Interviewer: The target is a bacterial thioredoxin-dependent peroxiredoxin, an enzyme that reduces peroxides.

Its sequence is: MRYLLLSSFMLSIVFRSVSHADALEVTLSEGDVVPVFEGLATDGSIWRSEEHIGQKFIVVYFYPADLTGGCTRQACGFRDQMKELQQAGVEVVGVSGDSVENHQLFARVNSLNFPLLSDEDGKISKAFGVPVREGATIMRIVDGVEVSLVRSLTASRWTFLIDKEGRIVQKNTAVQAEEDSKNILETIRRLTTQAE

The starting design, an 83-residue minibinder, is: QSAEEIFDLARGLADEMQEGELSVDELRVLLRHLIRRYRRENGLDPDDEEAIDRAVRELVAAAKEMSADEFRERFRRIMRAQQ

A model of the two together, with the target as the first chain:
Amino acid sequence: MRYLLLSSFMLSIVFRSVSHADALEVTLSEGDVVPVFEGLATDGSIWRSEEHIGQKFIVVYFYPADLTGGCTRQACGFRDQMKELQQAGVEVVGVSGDSVENHQLFARVNSLNFPLLSDEDGKISKAFGVPVREGATIMRIVDGVEVSLVRSLTASRWTFLIDKEGRIVQKNTAVQAEEDSKNILETIRRLTTQAE
Amino acid sequence: QSAEEIFDLARGLADEMQEGELSVDELRVLLRHLIRRYRRENGLDPDDEEAIDRAVRELVAAAKEMSADEFRERFRRIMRAQQ
């Protein structure tokens, strides 16, 4: 009788402690190993971090919304510098709460040459500890046609640079949209010069 | 129902412009489109350019002066006044 009560109490305490730990907010810092994550990409394929980490530096950049001023300038900056980024061993992936259909439109209109991940359920943002706020519907005219872009959440503009061992080597929570790709290249050059 | 959607979209345009994500020129183009859509759906002439130009000019000025929520109400009142 006493052993049964003690065993039940110990099990309850351990179980509740594990549950409380799961409720804590995620905070990733420079030096941390990123969690495994995945998302539906612009081309409809699943982009899986386990298939990409270990081969190149990876930029994972979060942004608020497709076809908005700052987000368009940021994406176009990465597009324009893609050859130099690739020569430096850098892969780029963008993340927002937009649907795959929104991403396809955004990529087509701006000739984007890297994948965008659809984070409609917020799992990628949560894994990285990126603050999100409510989604929205915006209206644009594309090719003379009214389109509505619905997003499920609005991610903060944060950029992570991940090394070949899966560690965060730069976390930027004050991203200047127009400068993000240039700042990444400067960081890569510094890191590769230091390694020499 | 449809009118409420147009008012919500107009609110969103003012909010985007005030946050620096939409230029004033882009705001004019999108407001003109929303006003034409409202007029078409409410039995008004969607090609009355003078009425549309007047409404756009007033609404661009309003977007610079008031909150997005206040702008939504101003938009609604201007649209209703055209009927």
């Amino acid at each position: 009788m006493r052993y049964l009560l003690l065993s039940s109490f110990m099990l309850s305490i351990v179980f509740r402690s594990v549950s409380h730990a799961d409720a804590l907010e995620v905070t990733l810092s420079e030096g941390d190993v990123v969690p495994v994550f995945e998302g539906l990409a612009t081309d409809g394929s699943i982009w899986r971090s386990e298939e990409h980490i270990g081969q190149k530096f990876i930029v994972v950049y979060f942004y608020p919304a497709d076809l908005t001023g700052g987000c368009t300038r940021q994406a176009c900056g990465f597009r324009d510098q893609m050859k130099e980024l690739q020569q430096a061993g850098v892969e780029v992936v963008g993340v927002s709460g937009d649907s795959v259909e929104n991403h396809q439109l955004f990529a087509r209109v701006n000739s984007l040459n890297f994948p965008l991940l659809s984070d409609e359920d917020g799992k990628i943002s949560k894994a990285f500890g990126v603050p999100v706020r409510e989604g929205a519907t915006i209206m644009r005219i594309v090719d003379g046609v009214e389109v509505s872009l619905v997003r499920s959440l609005t991610a903060s503009r944060w950029t992570f640079l991940i090394d070949k061992e899966g560690r965060i080597v730069q976390k930027n929570t004050a991203v200047q949209a127009e400068e993000d790709s240039k700042n990444i290249l400067e960081t890569i050059r510094r890191l590769t010069t230091q390694a020499e | 129902q449809s009118a409420e959607e147009i008012f919500d979209l107009a609110r969103g345009l003012a909010d985007e412009m005030q946050e620096g994500e939409l230029s004033v020129d882009e705001l004019r183009v999108l407001l003109r489109h929303l006003i034409r859509r409202y007029r078409r759906e409410n039995g008004l002439d969607p090609d009355d350019e003078e009425a549309i130009d007047r409404a756009v000019r007033e609404l661009v000025a309003a977007a610079k002066e008031m909150s997005a929520d206040e702008f939504r109400e101003r938009f609604r009142r201007i649209m209703r006044a055209q009927q």

What is the site like?

Designer: It spans a target strand carrying Ile138, Met139 and Arg140, nearby residues such as Glu146, and the start of a helix just after Thr68. All the structures and binding effects here are computed estimates that only experiments could confirm.

Interviewer: The first trial changes the binder's leucine 30 to tyrosine and histidine 33 to threonine. Is binding tighter or looser than for the baseline, our best design so far?

Designer: Far looser, by prediction. Leu30 rests against the target's Met139 and Arg140, while His33 contacts Met139 and Ile141 and hydrogen-bonds to Glu146. The variant has no reliable placement, and neither substitution can be blamed alone.

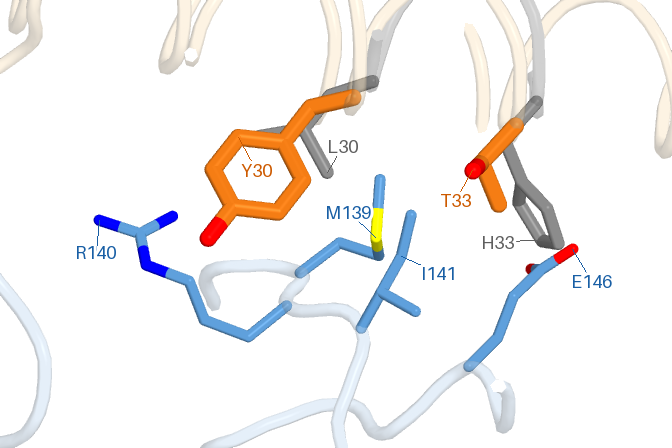
Leucine 30 to tyrosine and histidine 33 to threonine, with old side chains gray, new ones orange, and target Met139, Arg140, Ile141 and Glu146 blue. In every panel, a dashed line is a polar contact in that particular model; the text goes by what most predictions agree on, which may be fewer bonds.

Interviewer: How does methionine 17 to leucine with alanine 61 to glutamate rank?

Designer: About level in the predictions, so the baseline stays. Neither position makes steady contact with the target, before or after.

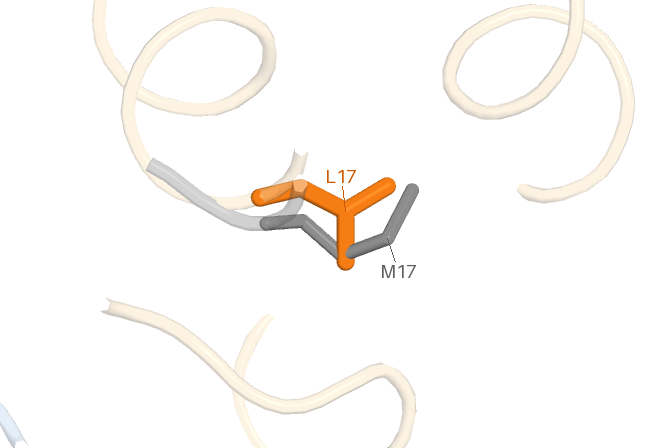
Methionine 17 to leucine, with no target residue near enough to draw.

Interviewer: Does leucine 13 to phenylalanine with methionine 17 to leucine push affinity up or down?

Designer: Up, as modelled, and both carry forward. Leu13 grazes the target's Met139 and Arg140, and Phe13 only Met139. Binder Arg37 gains packing against target Glu146, while binder His33 leaves Met139. These contacts don't clearly explain the gain.

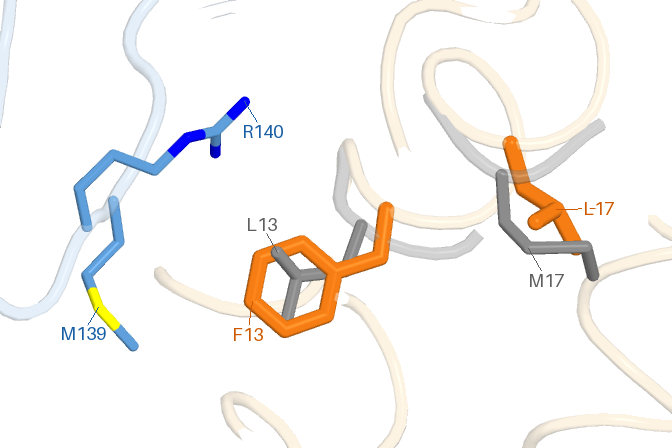
Leucine 13 to phenylalanine and methionine 17 to leucine, with target Met139 and Arg140.

Interviewer: Next come alanine 3 to asparagine, leucine 9 to isoleucine and aspartate 15 to leucine. Tighter or looser?

Designer: Predicted tighter, making this the baseline. Position 9 now packs against the target's Ile138 as well as Met139, Leu15 newly brushes its Ala136, and position 3 has no steady contact. The binder shifts, so its Glu5 hydrogen-bonds to Ser148, its Arg11 pairs with Glu134, and its Phe13 settles against Met139, although its Leu30 loses some packing and its His33 a hydrogen bond. Branched isoleucine may suit the hydrophobic strand, but its contribution isn't isolated.

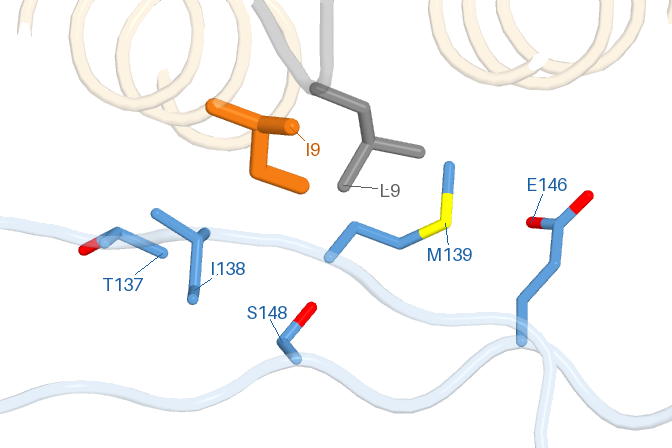
Leucine 9 to isoleucine, with target Thr137, Ile138 and Met139.

Interviewer: Where does a trial of phenylalanine 13 to isoleucine, glutamate 21 to aspartate and arginine 37 to phenylalanine rank?

Designer: Far below the baseline, with no dependable predicted arrangement. Binder Glu21 normally hydrogen-bonds to the target's Thr68 and the backbone of Gly69, Gly70 and Cys71, and forms a salt bridge with Arg157. Aspartate may be too short for that, though the packing of binder Phe13 on Met139 and binder Arg37 on Glu146 is also at stake.

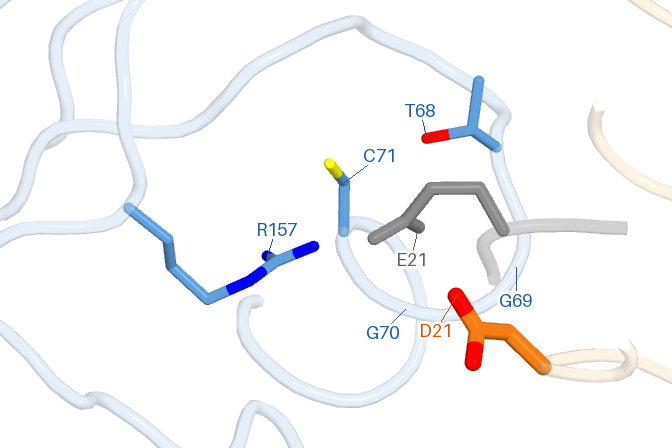
Glutamate 21 to aspartate, overlaid on the earlier pose, with target Thr68, Gly70, Cys71 and Arg157.

Interviewer: Which way do glutamate 16 to leucine and histidine 33 to arginine move affinity?

Designer: Sharply down, by prediction. Leu16 keeps the packing against target Thr68 and Ile138 but loses the salt bridge to Arg140. Binder Arg33 retains contact with target Ile141 and adds a salt bridge to Glu146. That suggests the charge at 16 matters, though arginine could also be responsible.

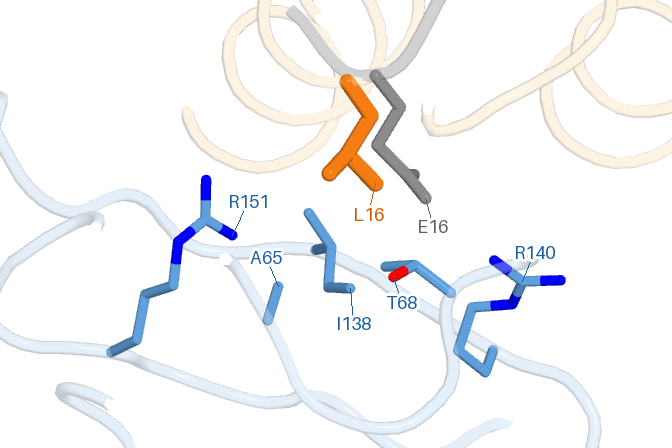
Glutamate 16 to leucine, with target Thr68, Ile138 and Arg140.

Interviewer: Do glutamate 5 to asparagine and phenylalanine 13 to isoleucine tighten or loosen binding?

Designer: Neither; predicted binding is about the same, and the baseline stays. Position 5 loses its hydrogen bond to target Ser148, and position 13 goes from packing against target Met139 to skimming it and Ile138. Binder Leu30 regains Met139, perhaps compensating. Isoleucine at 13 therefore seems unlikely to explain the earlier setback alone.

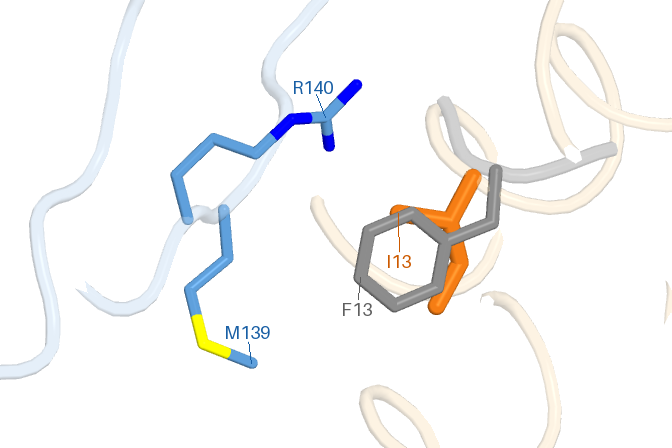
Phenylalanine 13 to isoleucine, with target Met139 and Arg140.

Interviewer: How would you rank glutamate 16 to aspartate with glutamate 19 to aspartate?

Designer: Above the baseline in the predictions, so both are kept. Asp16 gives up packing against target Thr68 and Ile138 but forms salt bridges with Arg151 as well as Arg140. The binder's Asp19 preserves a bridge to target Arg133, and its Leu30 regains Met139. The shorter acid at 16 plausibly fits the arginines better, though the substitutions come together.

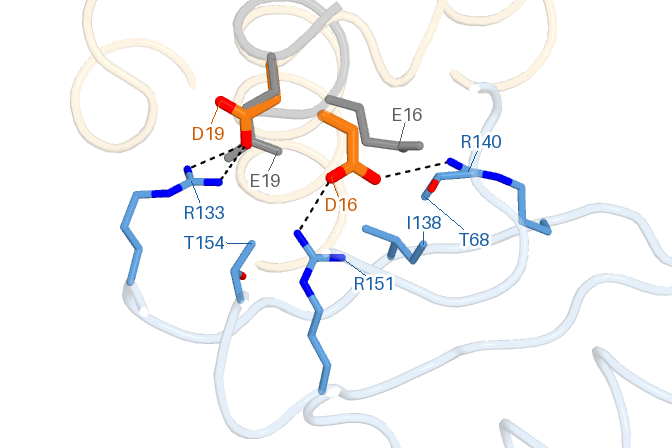
Glutamate 16 to aspartate and glutamate 19 to aspartate, with target Arg133, Arg140 and Arg151.

Interviewer: Is binding tighter or looser with aspartate 16 to proline and glutamate 21 to threonine?

Designer: Much looser is the prediction, with no trustworthy pose. The acids that pair with target Arg140, Arg151 and Arg157 are gone, and proline may also distort the binder's first helix.

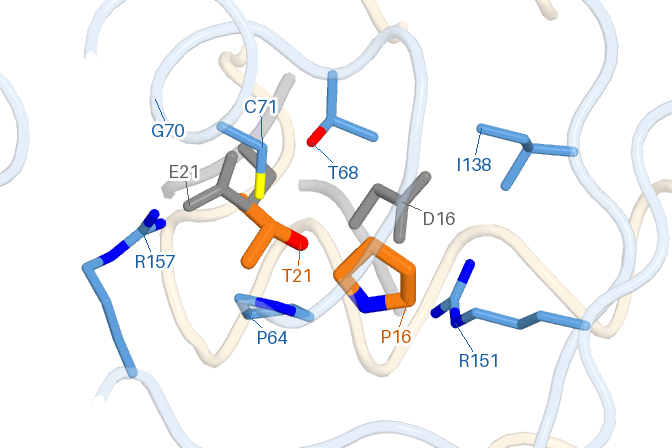
Aspartate 16 to proline and glutamate 21 to threonine, with target Thr68, Arg151 and Arg157.

Interviewer: Where do leucine 15 to aspartate, aspartate 16 to glutamate and aspartate 19 to asparagine place the design?

Designer: Far below the baseline, as computed. Position 15 trades light contact with target residues 134 to 136 for a salt bridge to Arg133, which position 19 loses. Binder Glu16 holds target Arg140 but not Arg151, and binder Ile9 loses Ile138. The new bridge apparently cannot cover those losses.

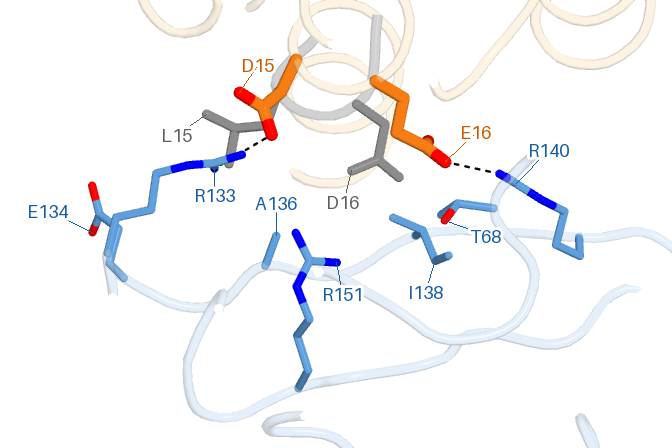
Leucine 15 to aspartate and aspartate 16 to glutamate, with target Arg133, Arg140 and Arg151.

Interviewer: Does affinity rise or fall with glycine 12 to leucine and arginine 40 to asparagine?

Designer: Predicted affinity falls steeply, and the binder's placement becomes uncertain. Its Gly12 lies lightly against target Ala136, Thr137 and Ile138, while its Arg40 only grazes Glu146. I suspect leucine crowds the strand where glycine, lacking a side chain, fits.

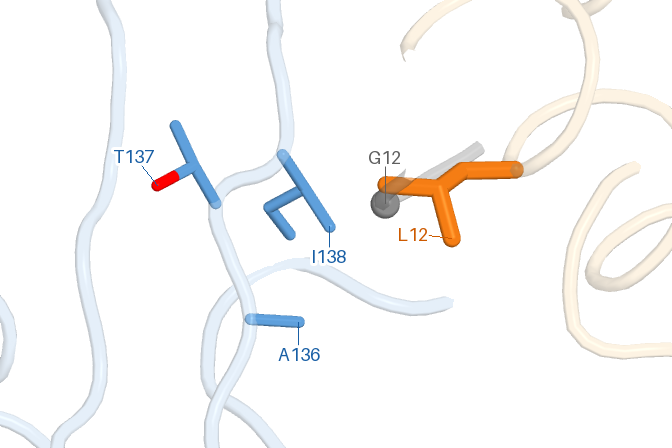
Glycine 12 to leucine, with target Ala136, Thr137 and Ile138.

Interviewer: And glutamate 21 to isoleucine with arginine 40 to alanine, tighter or looser?

Designer: Looser, as modelled. Ile21 packs against target Pro64 and Thr68 but loses glutamate's hydrogen bonds and salt bridge, and position 40 loses its faint contact. The binder gains packing at 13, 15 and 19, yet its Asp16 loses Arg140 and its Leu30 loses Met139. Packing seems a poor replacement for the polar network.

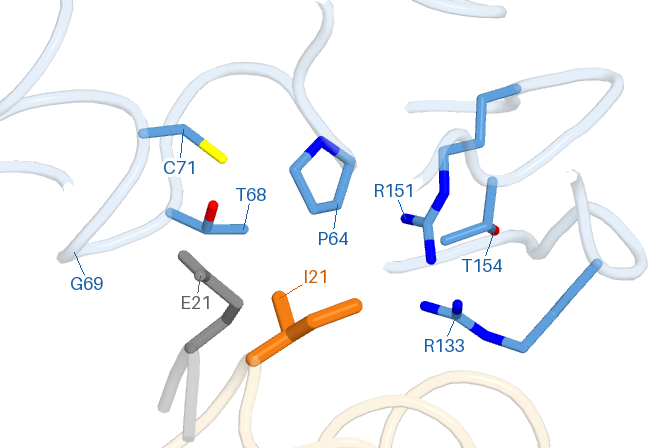
Glutamate 21 to isoleucine, with target Pro64, Thr68 and Gly69.

Interviewer: How does the trial of glycine 12 to arginine, phenylalanine 13 to histidine and leucine 15 to isoleucine rank?

Designer: Far below the baseline by prediction, with no pose firm enough to interpret. Arginine may not fit where glycine meets the target strand, and the more polar histidine may suit target Met139 less well. Leu15's light contact is also in play.

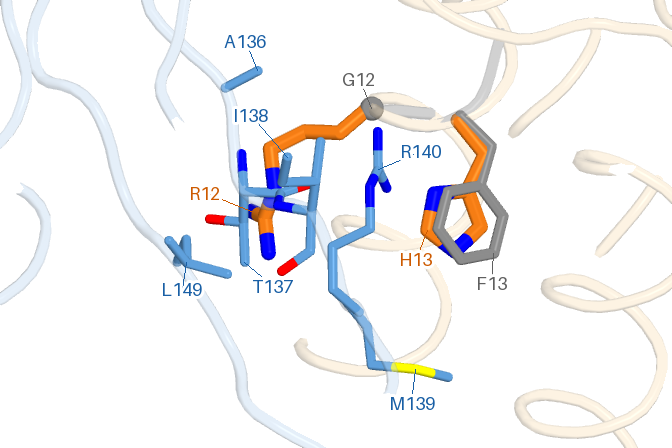
Glycine 12 to arginine and phenylalanine 13 to histidine, overlaid on the earlier pose, with target Thr137, Ile138 and Met139.

Interviewer: Do leucine 15 to phenylalanine, glutamate 21 to isoleucine and histidine 33 to asparagine send affinity up or down?

Designer: A long way down, computationally, and no convincing complex emerges. Glu21's carboxylate is again missing. Added bulk at 15, or disturbing His33's packing against target Ile141, may deepen the loss.

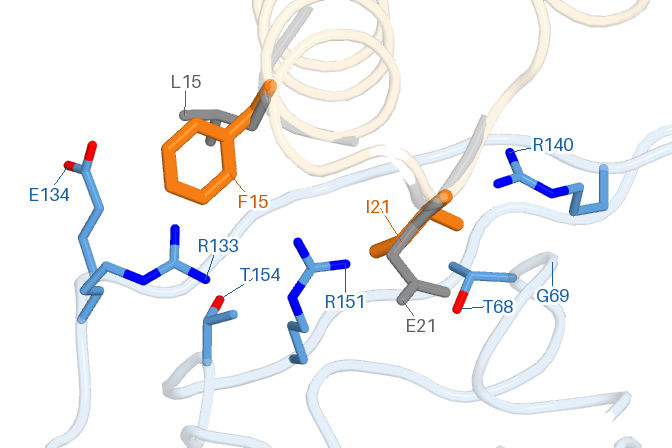
Leucine 15 to phenylalanine and glutamate 21 to isoleucine, overlaid on the earlier pose, with target Thr68, Arg133 and Glu134.

Interviewer: Is the hold tighter or looser with glycine 12 to asparagine and aspartate 16 to glutamate?

Designer: It is expected to be far looser. Asn12 turns a light contact into a hydrogen bond with the backbone of target Thr137, but binder Ile9 loses Ile138 and Met139, binder Glu5 loses Ser148, and position 16 loses Arg151. Even a side chain that finds a partner at 12 may displace the helix, though the longer acid could contribute.

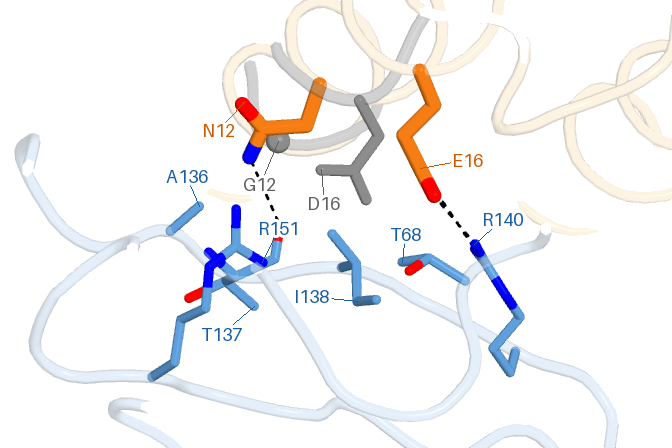
Glycine 12 to asparagine and aspartate 16 to glutamate, with target Thr137, Arg140 and Arg151.

Interviewer: Where do isoleucine 9 to phenylalanine, glutamate 21 to histidine and leucine 30 to tyrosine rank?

Designer: Far below the baseline in the predictions, without a reliable pose. Aromatic rings may be too bulky where the binder's Ile9 and Leu30 meet target Met139, and histidine lacks the negative charge that pairs with target Arg157.

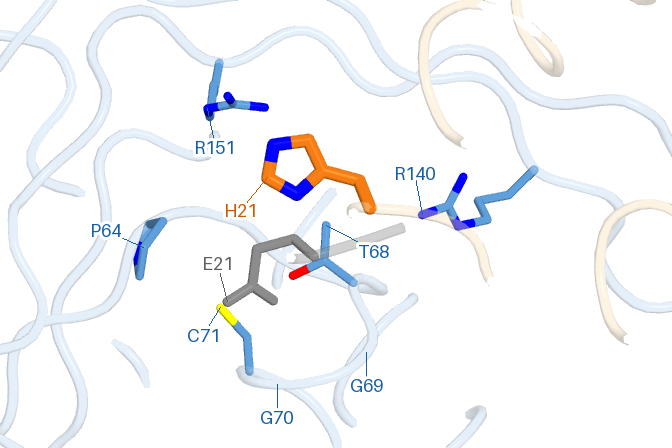
Glutamate 21 to histidine, with target Thr68, Gly69, Gly70 and Cys71.

Interviewer: Which design is best overall?

Designer: The one carrying Asn3, Ile9, Phe13, Leu15, Asp16, Leu17 and Asp19, predicted to bind far better than the start.

Its sequence is: QSNEEIFDIARGFALDLQDGELSVDELRVLLRHLIRRYRRENGLDPDDEEAIDRAVRELVAAAKEMSADEFRERFRRIMRAQQ

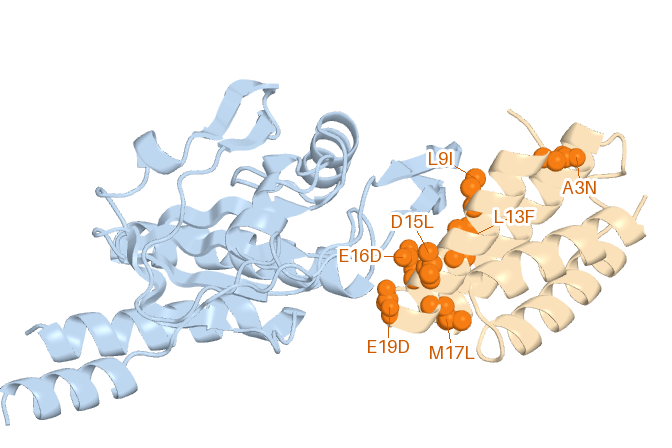
The final complex, with the target pale blue, the binder pale orange, and side chains that differ from the start as orange spheres.

Interviewer: What does this target want from a binder?

Designer: The predictions favor well-placed acids beside a hydrophobic patch. Glutamate at binder position 21 reaches the target's Arg157 and the start of its helix, where backbone amides suit a negative charge. Aspartate at 16 pairs with target Arg140 and Arg151, and an acid at 19 with Arg133.

The binder's Ile9, Phe13, Leu30 and Leu34 gather around target Met139, with isoleucine apparently tolerated at 13, and its His33 rests on Ile141. At the edge, its Arg11 pairs with target Glu134, while its Glu5 bond to Ser148 looks dispensable.

The predictions also favor keeping glycine at 12, and disfavor removing the charge at 16 or 21, shortening 21, or placing tyrosine at 30. Because every trial combines substitutions, each of these preferences remains an inference.